User: The site on this target, a DUF2147 domain-containing protein from Nitrobacteraceae, has a distinctive leucine in a loop rich in glycine and hydrophobic residues. How does this 68-residue minibinder meet it?

Target: MLIAGTTGALAQSKKPDDIVGIWESDNLKIDMFNAGPEYNARLLWGDKVVEADGKTFKLDAHNPDPSLRSRSLKGIVLIKGLTWKDGKYTGGTLYDGRSGQSYNCDAEVAEGELRLRGYVGVSLLGRTVVFRRASAASGSKS

Starting binder: MEYEDWDREELRELLEYFRSPEGFEQFKRSLKLIAYAEDDPELLNKSEDEYRRRFDEYEEYVIRRLAQ

In silico complex, binder last:
């Protein structure tokens, strides 16, 4: 619940850079970064975008741009254009290399979670994927 | 067949969406997004008529809710 007497504390992002960093779900790992006035994400790993060896990324074979179809999906910028406004990130696009489709994308950061919502036209018919911060890539040991 | 607990403003937004010229095509893309997100190949491979039927069912539901 809301904490009485604390203005603006609604378990939302308090600073624009709160979204920055490496985030993971069971199926996907992304690197969210500051790209100037907006936030983007690059693809680090995903169970549906690697080959049977679990490591080699598939090609971007379904991309609507034929000149991009021979590129690896590794490290592509799959989220672009998220803009911080009133504690939320809106106006982004999400590219899904499995289908070659692009979607609208909004995001929230709260309580150690990143909630990415993908949708087409209206967010009410979208889906949200929940991520948690990954351990630091080179500094943490389990 | 779960319906979200949309309020009246959300229902009006949905009705505008269903009645827009691009509403059906956008709805099909929404279902395909869901199919990939849920790993649901049956939903992904439905016929045009099945997608149209689902679209109509959602629109009818929204209309009923707004009419009370």

Reply: The structures and binding effects here are all computed, and only experiments could confirm them. That leucine is the target's Leu125, in a loop running from Val120 to Gly126. The binder's Trp6, Leu14, Tyr17 and Phe18 gather around it, while Glu10, Glu13 and Leu14 meet the target's Leu124. The binder's second helix lies across the target's Val120 and neighboring strands, and its Glu38 and Asp39 form salt bridges with the target's Arg127 and Lys48, respectively.

User: What happens with W6Y and S30A, in the binder's opening loop and second helix?

Reply: Predicted affinity falls. Tyr6 leaves the target's Leu125 to lie against Leu124 and hydrogen-bond to its backbone, while Ala30 rests on the target's Val120. New polar contacts appear elsewhere, but the binder's Tyr36 loses the target's Ser99. Neither substitution can be blamed individually, and the starting design remains the running best.

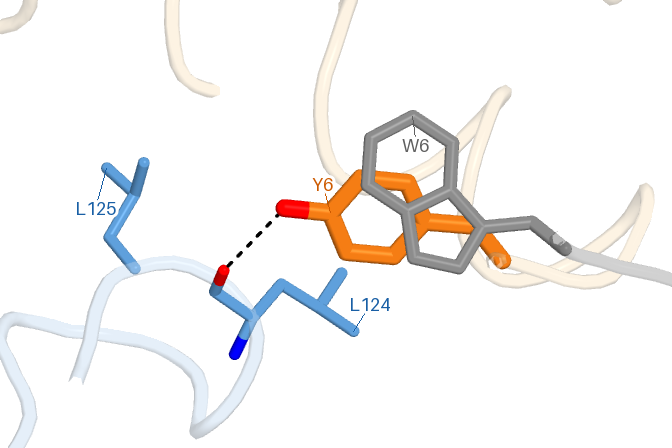
W6Y beside the target's Leu124 and Leu125, with the old side chain gray, the new one orange and target residues blue. Throughout, dashed lines are the polar contacts of just the one model drawn; the text counts only contacts that most of the models share.

User: How about E10F with Q26W?

Reply: The predicted loss is large. Originally, the binder's Glu10 lies against the target's Leu124, and Gln26 against Val120. With aromatic rings at both positions, the binder has no reliable placement. Their bulk may crowd the loop, though either could be responsible.

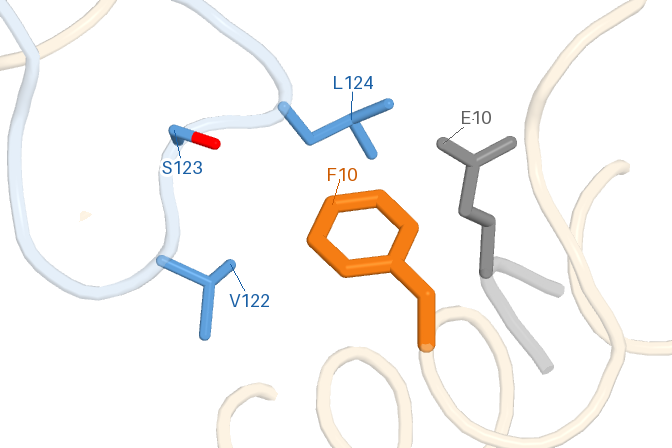
E10F near the target's Val122, Ser123 and Leu124.

User: And L14I with Y17R, both in the first helix?

Reply: This design is expected to be a much weaker binder. Its Leu14 normally touches both target leucines, and Tyr17 covers the target's Gly121, Val122 and Leu125. Reshaping one side chain and charging the other could disrupt this hydrophobic patch, but no dependable complex emerges to show how.

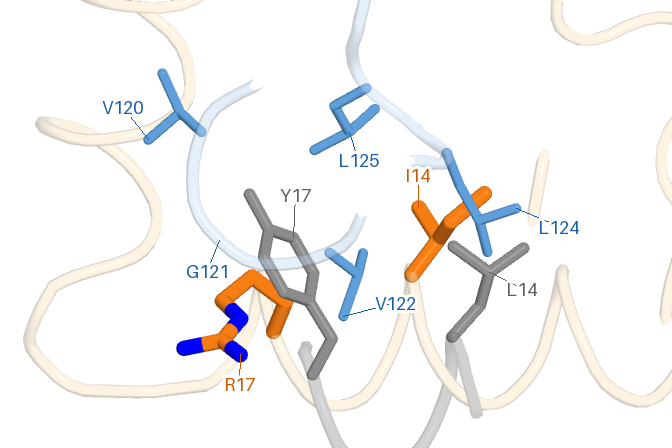
Y17R and L14I by the target's Val120, Gly121, Val122, Leu124 and Leu125.

User: What does F27H do in the second helix?

Reply: It ranks far worse. The binder's Phe27 only grazes the target's Leu125, and His27 makes no lasting contact. The binder's Leu33 also loses the target's Tyr119. These small changes hardly explain such a drop; perhaps the nonpolar ring supports the binder's own fold.

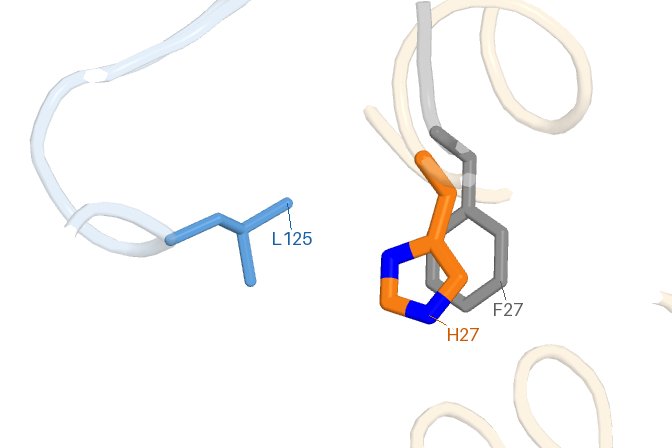
F27H beside the target's Leu125.

User: Suppose L14I is paired with E13R?

Reply: Predicted affinity falls steeply. The binder's Glu13 starts against the target's Val122 and Leu124, next to Leu14's hold on the two leucines. After the charge reversal and the change in branching, the binder's position is uncertain, and the two effects cannot be separated here.

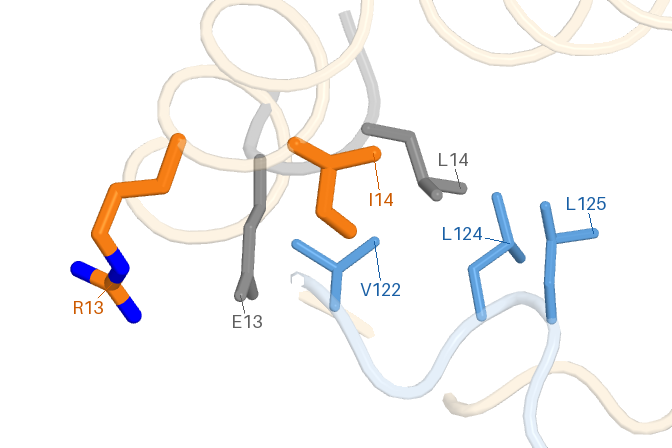
L14I and E13R near the target's Val122, Leu124 and Leu125.

User: What about Y17F alone?

Reply: The ranking is essentially unchanged, so the substitution is not kept. Phe17 covers the target's Gly121, Val122 and Leu125 just as tyrosine does, suggesting that the ring matters more than the hydroxyl. The binder's Phe27 draws closer to Leu125, while its Leu33 loses the target's Gly118.

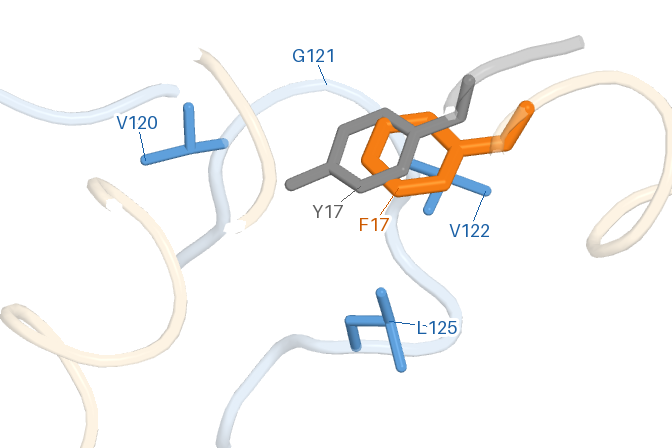
Y17F with the target's Val120, Gly121, Val122 and Leu125.

User: How do R29F and Y36L fare in the second helix?

Reply: The predicted effect is strongly negative. The binder's Arg29 ordinarily hydrogen-bonds to the target's Ser102 backbone and leans on Val120. Tyr36 lies against the target's Arg98 and Ser99, with a backbone hydrogen bond to Arg98. Phenylalanine cannot replace arginine's hydrogen bond, and leucine offers less surface than tyrosine, either of which might explain why no convincing complex forms.

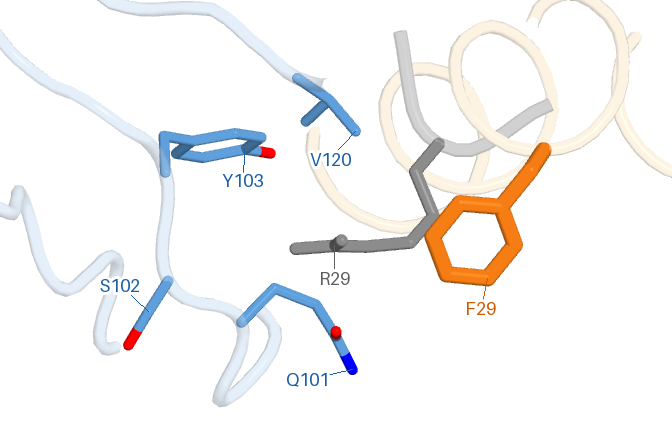
R29F near the target's Gln101, Ser102, Tyr103 and Val120.

User: What if Y36H accompanies L14I?

Reply: That design ranks much worse, with no trustworthy binding arrangement. Histidine puts a smaller, more polar ring where the binder's Tyr36 meets the target's Arg98 and Ser99. Since position 14 changes too, this says little about histidine itself.

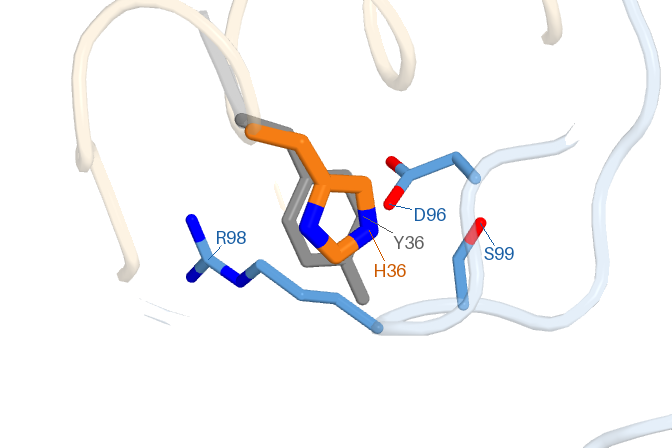
Y36H near the target's Asp96, Arg98 and Ser99.

User: What follows from I34L, in the second helix?

Reply: A large predicted loss. The binder's Ile34 rests against the target's Arg127, and so does Leu34. The side chains differ only in branching, and the contacts do not account for the result.

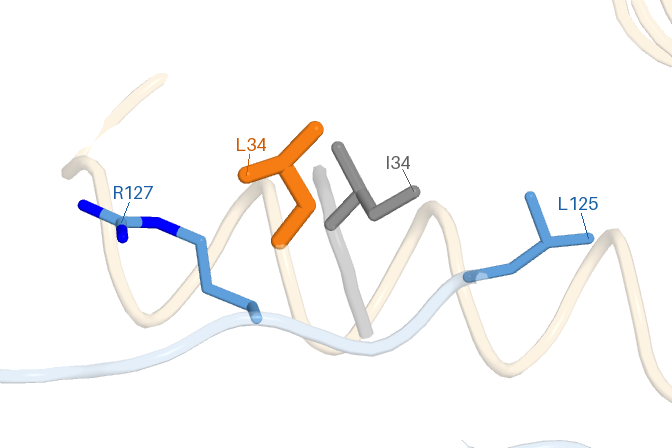
I34L beside the target's Leu125 and Arg127.

User: And I34T?

Reply: Predicted affinity falls. Threonine keeps isoleucine's branching near the backbone but is shorter, and it only brushes the target's Arg127. It probably gives up packing without reaching a partner for its hydroxyl.

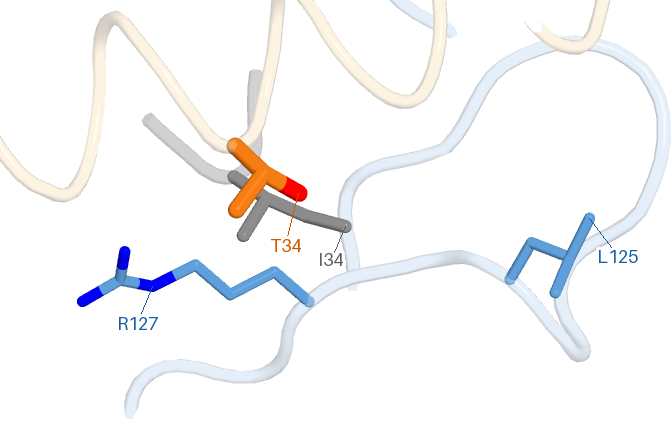
I34T beside the target's Leu125 and Arg127.

User: How does Q26I compare?

Reply: It is expected to be a far weaker binder. Ile26 keeps glutamine's contact with the target's Val120 and adds Gly121, but the binder's Tyr17 loses that glycine and its Trp6 loses the target's Leu125. A stiffer, branched side chain may unsettle how the neighbors fit the loop.

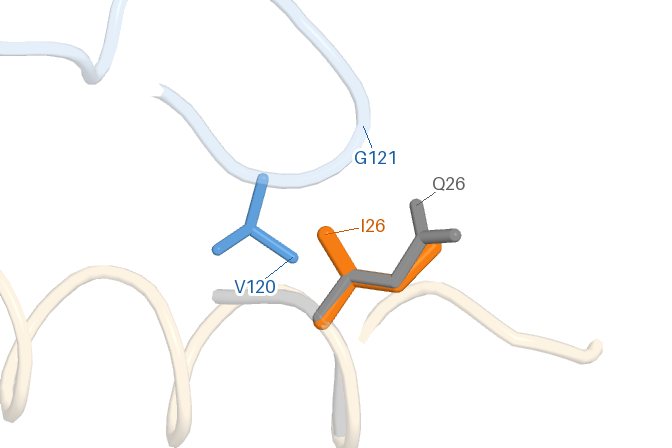
Q26I next to the target's Val120 and Gly121.

User: What about I34D together with D39E?

Reply: The pair ranks worse. Despite its opposite charge, the binder's Asp34 scarcely reaches the target's Arg127. Glu39, in the loop after the second helix, loses aspartate's salt bridge to the target's Lys48, and the binder's Leu33 and Tyr36 shed packing too. Complementary charge seems to need the right geometry, though neither substitution is isolated.

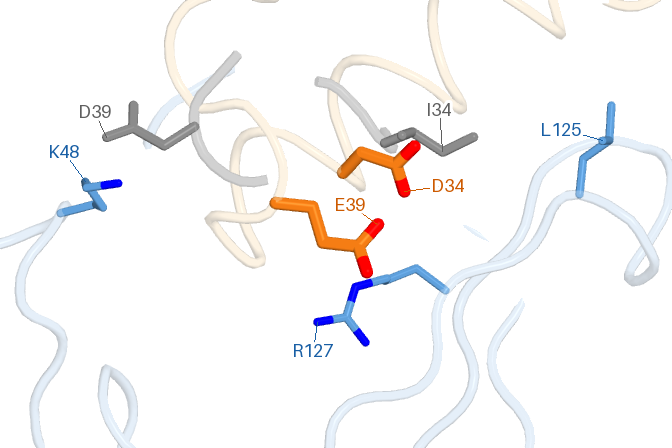
I34D and D39E with the target's Lys48, Leu125 and Arg127.

User: And E38N combined with L14I?

Reply: The predicted effect is sharply negative, and the binder finds no well-defined position. Neutral asparagine cannot reproduce the salt bridge from the binder's Glu38 to the target's Arg127, but that cost is entangled with the substitution at position 14.

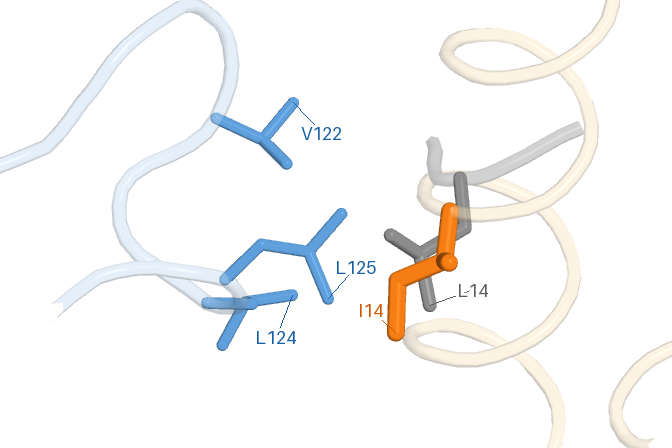
L14I near the target's Val122, Leu124 and Leu125.

User: What does L14I do by itself?

Reply: Predicted affinity falls greatly. Leucine fits against the target's Leu124 and Leu125, whereas isoleucine leaves no credible complex. Branching closer to the backbone may spoil that fit or strain the helix. This substitution could therefore explain the losses in every pair containing it, leaving its partners unjudged.

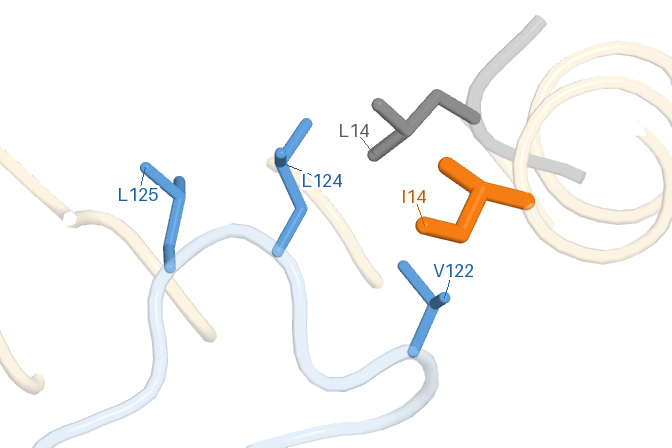
L14I alone, with the target's Val122, Leu124 and Leu125.

User: How does R29H with E38Y turn out?

Reply: It is expected to be a weaker binder. His29 loses arginine's contacts with the target's Ser102 and Val120. Tyr38 trades the salt bridge for a hydrogen bond to the target's Arg127 backbone and packing against Arg127 and Val129. The binder shifts, rearranging its first helix along the loop, so the new contacts apparently fail to repay the old.

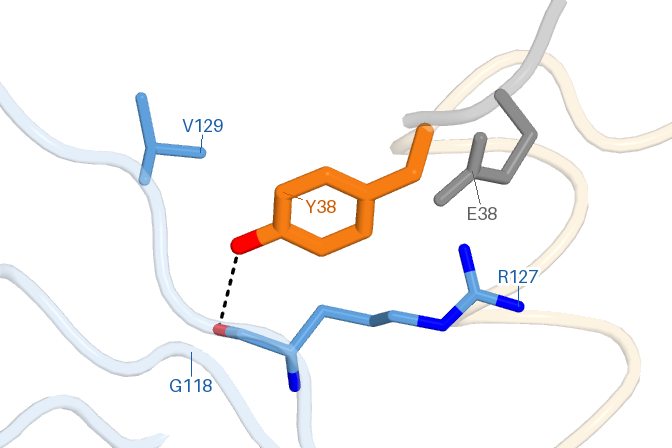
E38Y with the target's Gly118, Arg127 and Val129.

User: What about I34H?

Reply: Predicted affinity rises, making this the running best. His34 still lies against the target's Arg127 and also hydrogen-bonds to the backbone of Leu125 and Gly126. Isoleucine and leucine cannot make those side-chain bonds, and threonine and aspartate may be too short, which would explain the advantage. The binder's Met1 also reaches Leu125, although its Leu33 loses the target's Gly118 and Tyr119.

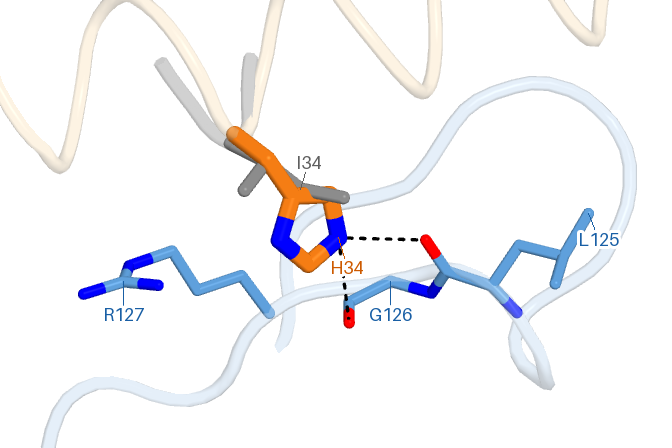
I34H with the target's Leu125, Gly126 and Arg127.

User: With His34 in place, what do Y17F and P41E do?

Reply: They give a predicted gain, and both join the running best. Phe17 keeps the ring's packing but drops the hydrogen bond that Tyr17 makes to the target's Val120 backbone in the His34 design. The binder's Ser30 now bonds to that backbone, while its Phe18 leaves the target's Leu125. In the third helix, Glu41 grazes the target's Arg98, where proline has no stable contact, and may add charge attraction. Y17F is neutral in the starting design, but the background differs here, so the credit stays with the pair.

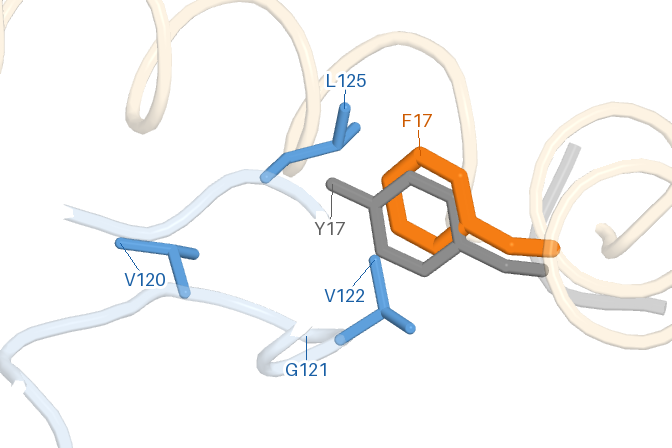
Y17F by the target's Val120, Gly121, Val122 and Leu125.

User: What happens on adding E13I and Y58W?

Reply: The design ranks better and becomes the running best. Ile13 keeps contact with the target's Leu124 but not Val122, and the binder's Phe17 loses the target's Gly121. In the fourth helix, Trp58 settles against the target's Leu125, which tyrosine hardly reaches. More nonpolar surface around both leucines plausibly helps, though each substitution's share is unknown.

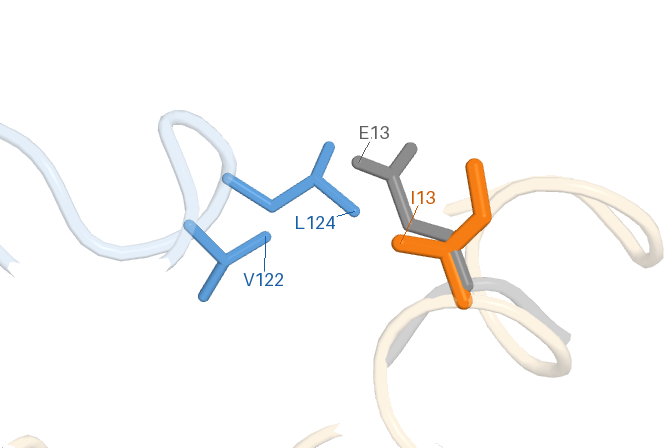
E13I near the target's Val122 and Leu124.

User: And E10M on that design?

Reply: Predicted affinity holds about level, so Glu10 stays. Methionine lies against the target's Leu124 as glutamate does, and the binder's Phe17 regains the target's Gly121. Glutamate's carbon chain may already supply the packing needed here.

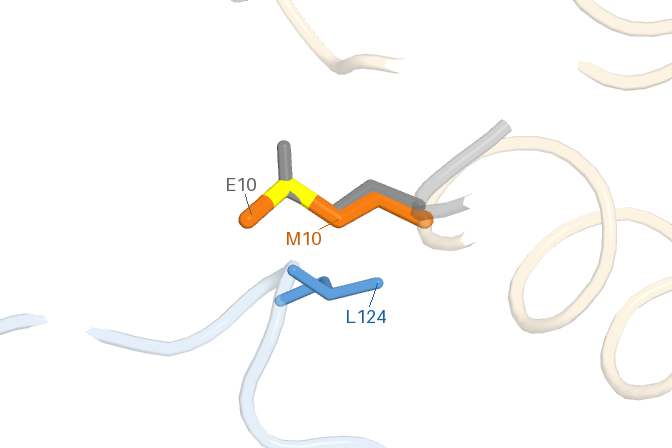
E10M beside the target's Leu124.

User: Which design is best overall, and what does this target want?

Reply: The best carries E13I, Y17F, I34H, P41E and Y58W. It ranks far better than the start, with a confidently predicted interface.

Final binder: MEYEDWDREELRILLEFFRSPEGFEQFKRSLKLHAYAEDDEELLNKSEDEYRRRFDEWEEYVIRRLAQ

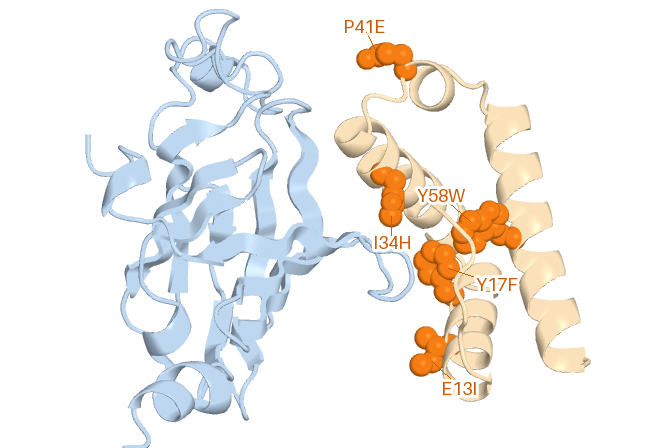
The final complex, with the target pale blue, the binder pale orange and side chains that differ from the start as orange spheres.

The predictions favor a close hydrophobic fit around the target's Leu124 and Leu125. On the binder, that means leucine at 14 and an aromatic ring at 17, with Trp6 nearby and Ile13 and Trp58 supported as a pair. Position 10 accepts glutamate or methionine.

Beside that patch, they favor polar side chains that reach the target's backbone: His34 to Leu125 and Gly126, Arg29 to Ser102, and Ser30 to Val120. The best design also keeps Tyr36 by the target's Arg98 and Ser99, Glu38 paired with Arg127, and Asp39 paired with Lys48 and Arg98. Of these positions, only 34 is varied alone.

The predictions argue against isoleucine at 14 or 26, histidine at 27, and leucine or threonine at 34. Even a substitution that preserves size and hydrophobicity can bring a large predicted loss, so shape deserves as much attention as chemistry.